# Designing a minibinder around a tryptophan on a recombinase-family protein

A tryptophan sits on a helix of our target, a resolvase/invertase-type recombinase catalytic domain-containing protein from Kribbella. Its broad ring is flanked in the sequence by an arginine and an aspartate, so a binder meets greasy surface and charge side by side.

Target sequence: MTSSELYGFLHEDAFTSARQADDARSRMAAFAERWDFRLTKVYAEVGGNASSAFEQLREAVNEHGVPVVVHSAAHLAPYGDVRTILNELEEPSGLPVMASEAY

Starting minibinder, 79 residues: EEEEAEEIIEEALGLLDREDAEELRRGEEPLVEVVKEAREARRSREARPRFRRRMARAGGPKARLIWDILQVAEARARR

Backbone model:
């Protein structure tokens, strides 16, 4: 079995500073290393009215069955009901959406 | 020790949909071993890939329970 791929997702503009966004990306990379995932792509929403990164994540997850780590499940709230979104992202891989913010 | 492990398991089961939690309780697998593995995975790089594979092998609601057990155990350890 090869190492599992992992996709990341976060809203960069949800942070109050570039440093906080950089910290979040670092936590996500550390999460992948800690759990022996290969973080192959991070989908980052970088505009307040853009949703193209989330749509690209959805398409990639449905096509490739790769599990997802988010910075926080709250970052999914702009796109609809979070539980519905989590279920959609989790079904193709069978793994829960994980969060790298966890304490 | 065993009392804390049972508390962790119950807290993690409480995070699931009720039907899933009831089905997993009836499974009768010893979830205490998952708690032990979660604690080892917290402290050992070698244990983490094994824990990840247990979660992946289980799939579905059980994978979510296994992940939640880890999260609850980590949260309690930070207190």
């Amino acid at each position: 079995m090869t190492s599992s791929e992992l996709y990341g997702f976060l809203h960069e503009d949800a942070f109050t500073s570039a440093r906080q966004a950089d910290d979040a990306r670092s936590r996500m990379a550390a999460f992948a290393e800690r759990w022996d995932f290969r973080l192959t792509k991070v989908y980052a929403e970088v505009g307040g009215n853009a949703s193209s990164a989330f749509e690209q994540l959805r398409e990639a997850v449905n096509e490739h069955g790769v599990p997802v780590v988010v910075h926080s499940a709250a970052h999914l709230a702009p796109y609809g009901d979070v539980r519905t979104i989590l279920n959609e992202l989790e079904e193709p891989s069978g793994l829960p959406v994980m969060a790298s913010e966890a304490y | 020790e065993e009392e804390e492990a049972e508390e962790i398991i119950e807290e993690a089961l409480g995070l699931l949909d009720r039907e899933d939690a009831e089905e997993l309780r009836r499974g009768e697998e010893p979830l205490v071993e998952v708690v032990k593995e979660a604690r080892e995975a917290r402290r050992s790089r070698e244990a983490r890939p094994r824990f990840r594979r247990r979660m992946a092998r289980a799939g579905g609601p059980k994978a979510r329970l296994i992940w939640d057990i880890l999260q609850v155990a980590e949260a309690r350890a930070r207190r």

Every structure and effect described here is a prediction, with no binding measurements behind it.

That tryptophan is the target's Trp35, and the binder initially meets it with Ala41, Arg48, Phe51, Arg52 and Leu70. The binder's Met55 and Trp67 together cover the target's Phe31, Leu95, Pro96 and Met98, while binder Arg64 forms a salt bridge with target Glu90. Each round applies script-chosen swaps to the binder, always starting from the best design so far.

## Round 1: Met55Ala + Ala56Val

Met55Ala + Ala56Val is expected to reduce affinity. On binder helix 4, Met55 lies against the target's Leu95 and Pro96, and Ala56 grazes that leucine. The variant cannot be placed reliably on the target. Losing methionine's long nonpolar side chain is a plausible cause, though the bulkier valine may contribute.

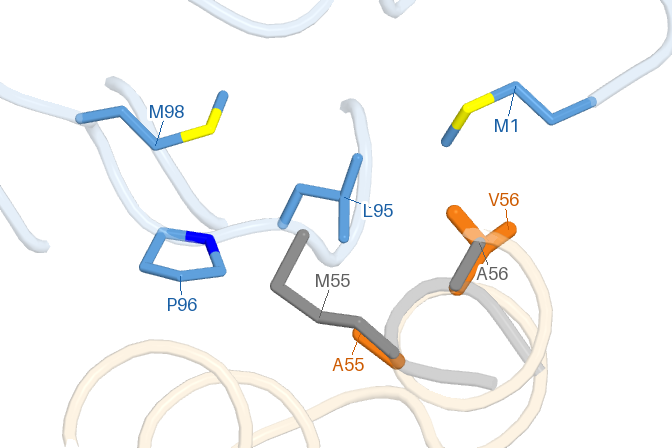
Met55Ala + Ala56Val, with old side chains in gray, new ones in orange, and target residues including Leu95 and Pro96 in blue. Throughout, dashed lines are the polar contacts of just the one model drawn; the description keeps to bonds found in a majority of the models.

## Round 2: Ala56Gly + Glu74Val

Predicted affinity falls with Ala56Gly + Glu74Val. The original residues only brush the target, at Leu95 and Tyr103 respectively, yet no dependable binding arrangement emerges without them. Glycine and valine are both poorer helix formers than the residues they replace, which may unsettle binder helices 4 and 5.

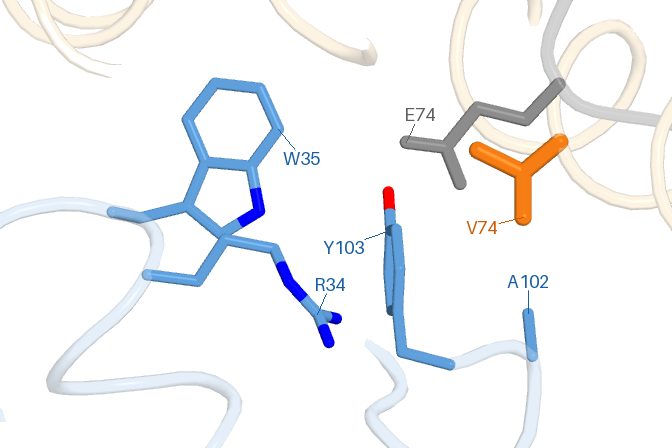
Glu74Val beside the target's Arg34, Trp35, Ala102 and Tyr103.

## Round 3: Arg48Pro

On its own, Arg48Pro is expected to reduce affinity, so the starting design stays. Binder Arg48 rests against the target's Trp35 and Arg34, despite sharing the latter's charge. Proline lacks that reach and may distort helix 4, either of which could explain why the variant's position becomes uncertain.

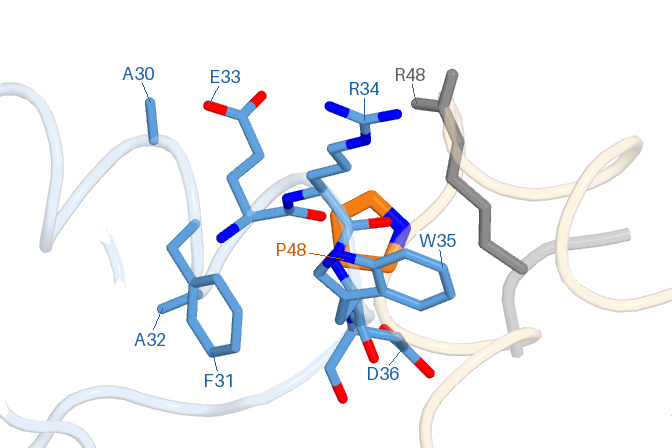
Arg48Pro laid onto the earlier design's pose, near target residues including Arg34 and Trp35.

## Round 4: Ala47Gly + Arg52Phe + Asp68Asn

Ala47Gly + Arg52Phe + Asp68Asn is expected to enhance affinity, and all three swaps carry forward. On binder helix 4, Arg52 gives up a salt bridge to target Asp36 and hydrogen bonds to the target backbone, while the new phenylalanine keeps contact with the target's Trp35 and Phe37. Binder positions 47 and 68 make no lasting contact before or after.

The binder also shifts: its Asp17 pairs with target Arg83, its Arg42 gains a backbone hydrogen bond with target Arg34, and its Phe51 leaves the tryptophan. An aromatic ring plausibly suits these aromatic neighbours, but the credit belongs to the trio.

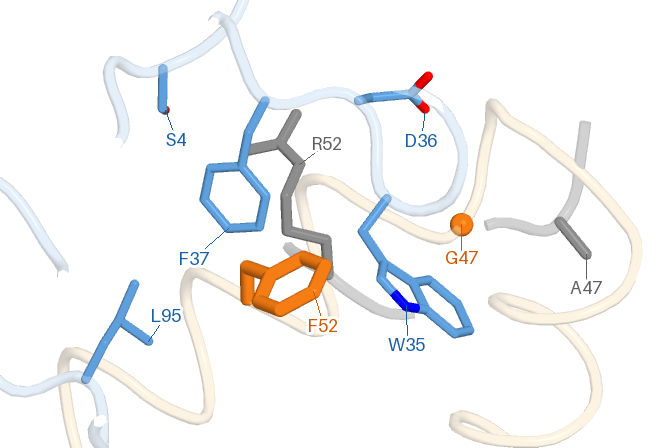
Arg52Phe + Ala47Gly with target residues including Trp35, Asp36 and Phe37.

## Round 5: Asp17Val + Arg48Ala + Ala56Gly

Reduced affinity is the prediction for Asp17Val + Arg48Ala + Ala56Gly. In a binder loop, Val17 still touches target Arg83 but cannot pair with its charge. Binder Ala48 lies against the target's Trp35 and Phe37 without arginine's salt bridge to Asp36, and Gly56 lets go of target Leu95. The binder shifts, and its new contacts apparently fail to repay the losses.

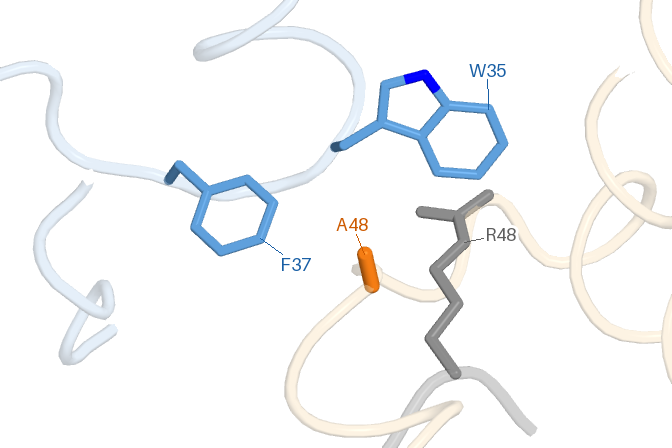
Arg48Ala by the target's Trp35 and Phe37, with the old binder laid onto the new pose.

## Round 6: Asp20Ser + Ala41Gly + Met55Glu

Asp20Ser + Ala41Gly + Met55Glu is expected to reduce affinity sharply. Beforehand, binder Asp20 pairs with target Arg83, Ala41 skims target Trp35, and Met55 covers the target's Leu95 and Pro96. Afterwards there is no trustworthy placement. Putting a charge on that nonpolar patch is probably costly, as is removing a salt bridge.

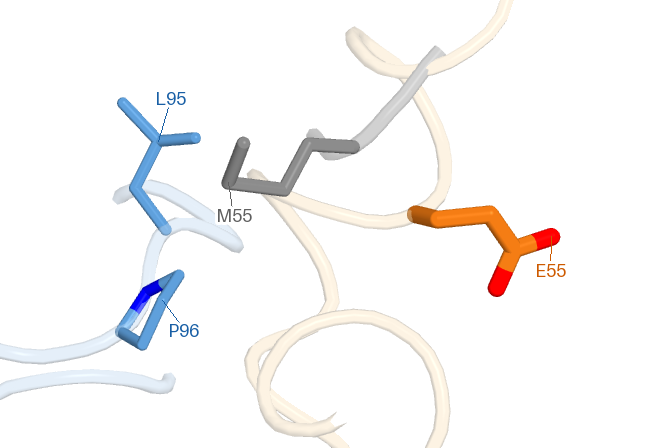
Met55Glu laid onto the earlier design's pose, beside the target's Leu95 and Pro96.

## Round 7: Phe52Ile + Lys62Arg + Arg78Glu

With Phe52Ile + Lys62Arg + Arg78Glu, modelled affinity drops. Binder Ile52 keeps the target's Trp35 and Phe37 and adds Leu95, while position 62 stays clear of the interface. On helix 5, Glu78 loses arginine's hydrogen bond to the backbone of target Ala102. Either that loss or the missing aromatic ring could be responsible.

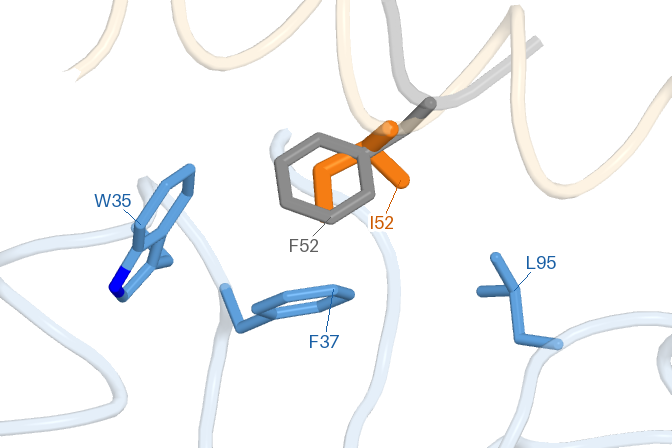
Phe52Ile among the target's Trp35, Phe37 and Leu95.

## Round 8: Ile9Val + Met55Ala + Trp67Leu

A large reduction in affinity is expected from Ile9Val + Met55Ala + Trp67Leu. Binder Ile9 has no regular target partner, but Met55 and Trp67 span the target's Phe31, Leu95, Pro96 and Met98. The variant finds no convincing fit, perhaps because smaller side chains leave this hydrophobic surface poorly covered.

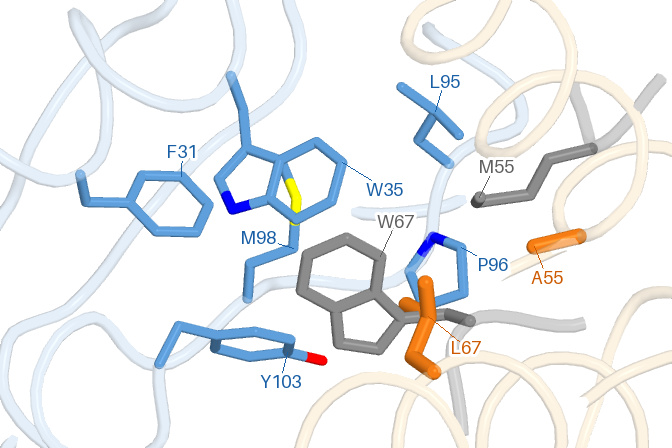
Trp67Leu + Met55Ala with target residues including Phe31, Leu95, Pro96 and Met98.

## Round 9: Lys62Glu

Lys62Glu is expected to reduce affinity greatly. Lys62, on binder helix 5, has no consistent contact with the target, yet reversing its charge leaves the complex ill defined. The contacts do not explain this result.

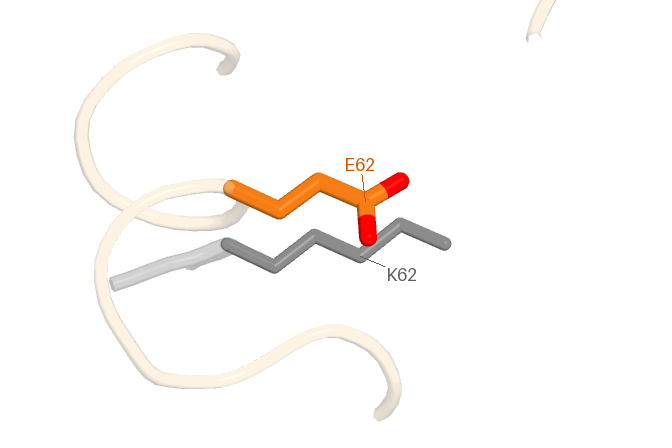
Lys62Glu, with no target residue close enough to draw.

## Round 10: Met55Phe + Trp67Phe

Computed affinity falls steeply with Met55Phe + Trp67Phe. The original binder residues meet at target Pro96, and their replacements give no reliable complex. Since phenylalanine is also hydrophobic, shape seems to matter at one or both positions: it is stiffer than methionine and smaller than tryptophan.

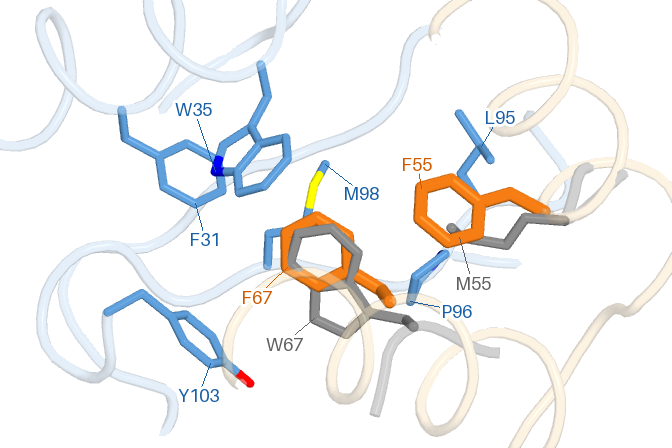
Trp67Phe + Met55Phe with target residues including Phe31, Leu95, Pro96 and Met98.

## Round 11: Leu24Ala

Leu24Ala is expected to enhance affinity and joins the best design so far. Neither side chain engages the target from this spot on binder helix 2. Elsewhere, binder Phe52 gains contact with target Leu95, and Arg64 loses a hydrogen bond to the backbone of target Val97. The benefit is presumably indirect.

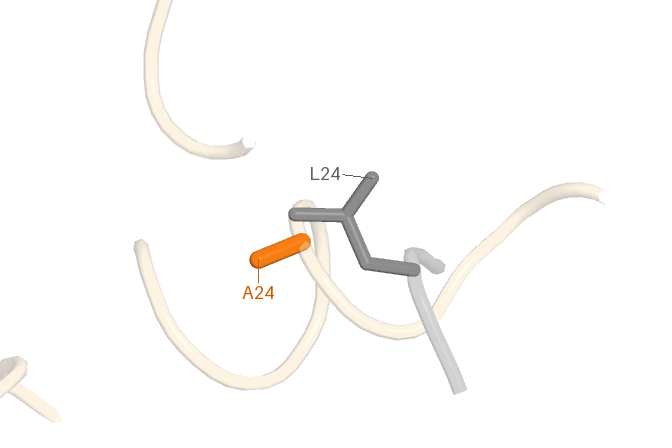
Leu24Ala, with no target residue within drawing range.

## Round 12: Glu74Asp

For Glu74Asp, the prediction is much reduced affinity. By now Glu74, on binder helix 5, forms a salt bridge with the target's Arg34 and leans on its Trp35. Aspartate keeps the charge but is one carbon shorter, and the binder no longer settles into a clear position, suggesting that reach matters.

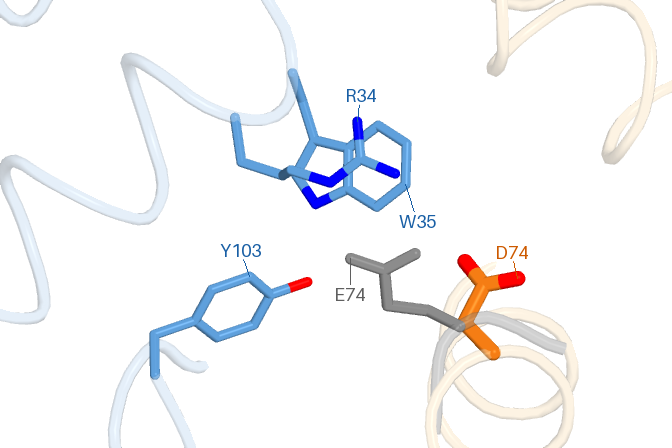
Glu74Asp laid onto the earlier design's pose, near the target's Arg34, Trp35 and Tyr103.

## Round 13: Arg42His + Phe52Leu + Arg64Lys

Arg42His + Phe52Leu + Arg64Lys is expected to reduce affinity substantially. All three swaps alter the interface: binder Arg42 and Phe52 touch target Trp35, while Arg64 bonds with the target's Asn87 and Glu90. The variant's contacts are too uncertain to read, and no single swap can be blamed.

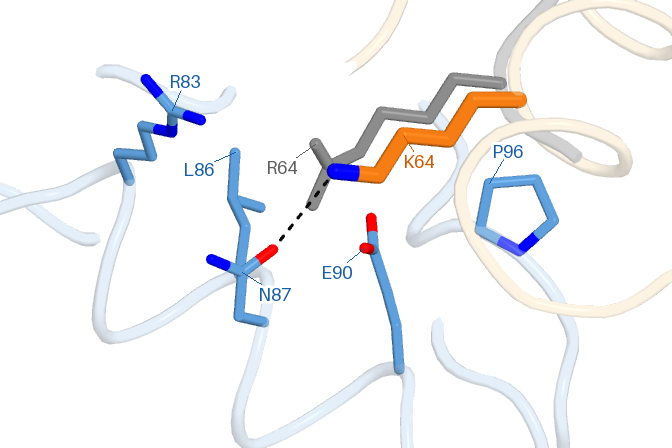
Arg64Lys near target residues including Arg83, Asn87 and Glu90.

## Round 14: Arg42Trp + Arg48Trp + Phe52Tyr

Affinity is predicted to decline with Arg42Trp + Arg48Trp + Phe52Tyr. Both new tryptophans touch target Trp35, but Tyr52 leaves it, meeting the target's Ser4, Phe37 and Leu95. Target Asp36 also loses its salt bridges to binder Arg45 and Arg48. Extra aromatic surface appears a poor trade for that charge pairing.

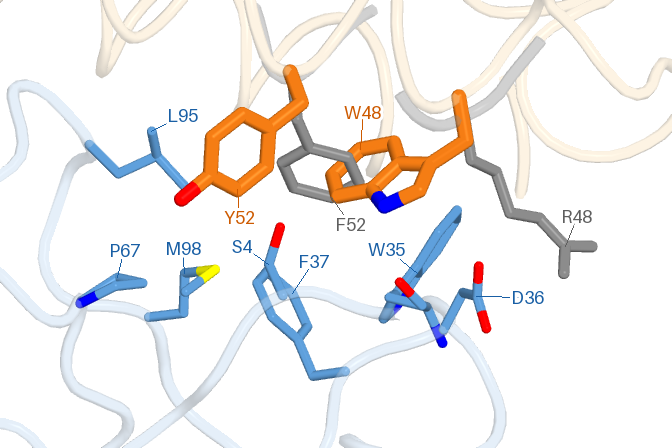
Phe52Tyr + Arg48Trp with target residues including Ser4, Trp35, Asp36 and Phe37.

## Round 15: Glu1Ser + Arg39Glu

Enhanced affinity is expected from Glu1Ser + Arg39Glu, so both swaps are kept. They sit at the binder's N-terminus and on helix 3, with no persistent target contact before or after. The interface offers no explanation for the gain.

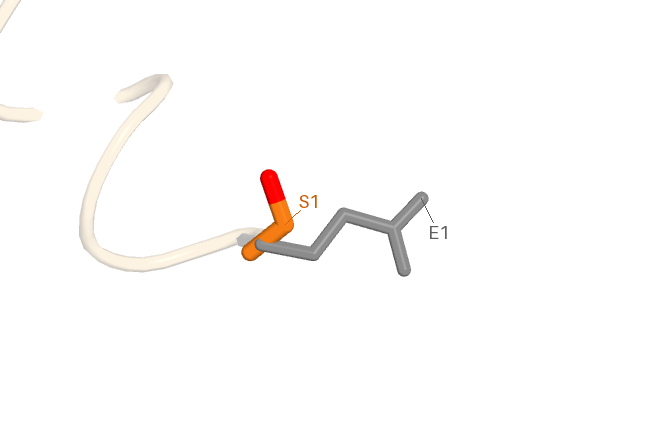
Glu1Ser, with no target residue near enough to show.

## Round 16: Arg64Lys

Tried alone, Arg64Lys is expected to reduce affinity. Lysine preserves the salt bridge from binder helix 5 to target Glu90 but drops the hydrogen bond to target Asn87. The binder's Asp17 and Asp20 also part from target Arg83. Arginine's branched tip can serve several partners at once, which may steady this side of the interface.

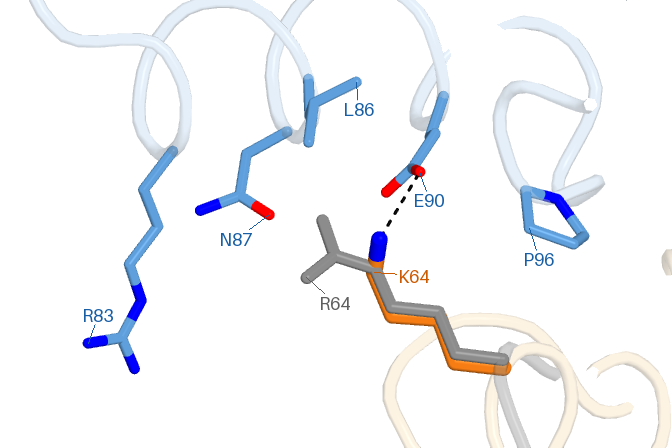
Arg64Lys beside target residues including Arg83, Asn87 and Glu90.

## Round 17: Pro49Glu

Pro49Glu is expected to enhance affinity and is retained. Binder Pro49 has no stable target contact at this stage, and glutamate only grazes target Thr2. Around target Trp35, binder Trp67 gains contact while Arg42 loses it. Removing proline may let helix 4 settle more favorably.

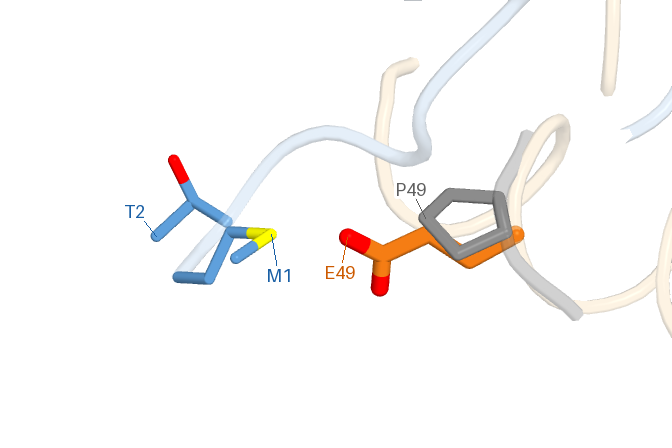
Pro49Glu near the target's Met1 and Thr2.

## What this target wants from a binder

The overall best design comes from round 17 and carries Glu1Ser + Leu24Ala + Arg39Glu + Ala47Gly + Pro49Glu + Arg52Phe + Asp68Asn. Its interface is modelled with confidence, and its predicted affinity is far better than the starting design's.

Final sequence: SEEEAEEIIEEALGLLDREDAEEARRGEEPLVEVVKEAEEARRSREGRERFFRRMARAGGPKARLIWNILQVAEARARR

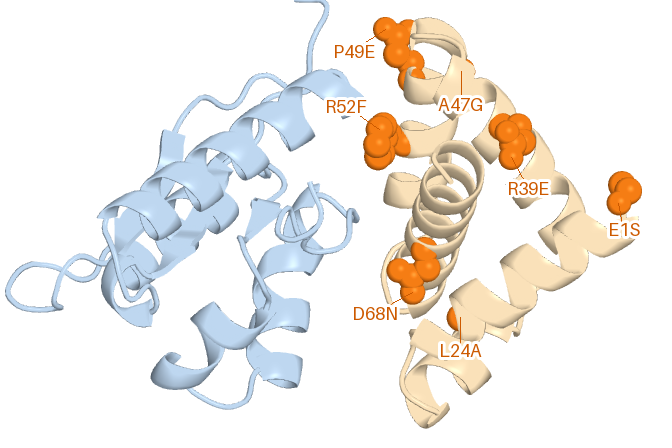
The whole final complex, with the target in pale blue, the binder in pale orange, and side chains that differ from the start as orange spheres.

The predictions favor a closely fitted hydrophobic centre. That means phenylalanine at binder position 52 against the target's Trp35, Phe37 and Leu95, flexible methionine at 55 over the target's Leu95 and Pro96, and broad tryptophan at 67 across the target's Phe31, Trp35, Pro96 and Met98. These preferences are tentative, because they rest on combined swaps.

Around that centre, the predictions favor complementary charges with enough reach. Single swaps support binder Glu74 for target Arg34, and binder Arg64 for the target's Asn87 and Glu90. The final model also pairs binder Arg45 and Arg48 with target Asp36, and binder Asp17, Glu19 and Asp20 with target Arg83.

They argue against shrinking the central side chains or charging position 55, trading salt bridges for bulk, and placing proline at binder position 48 or glutamate at 62. Positions with little or no target contact deserve attention too, since swaps there move predicted affinity in both directions.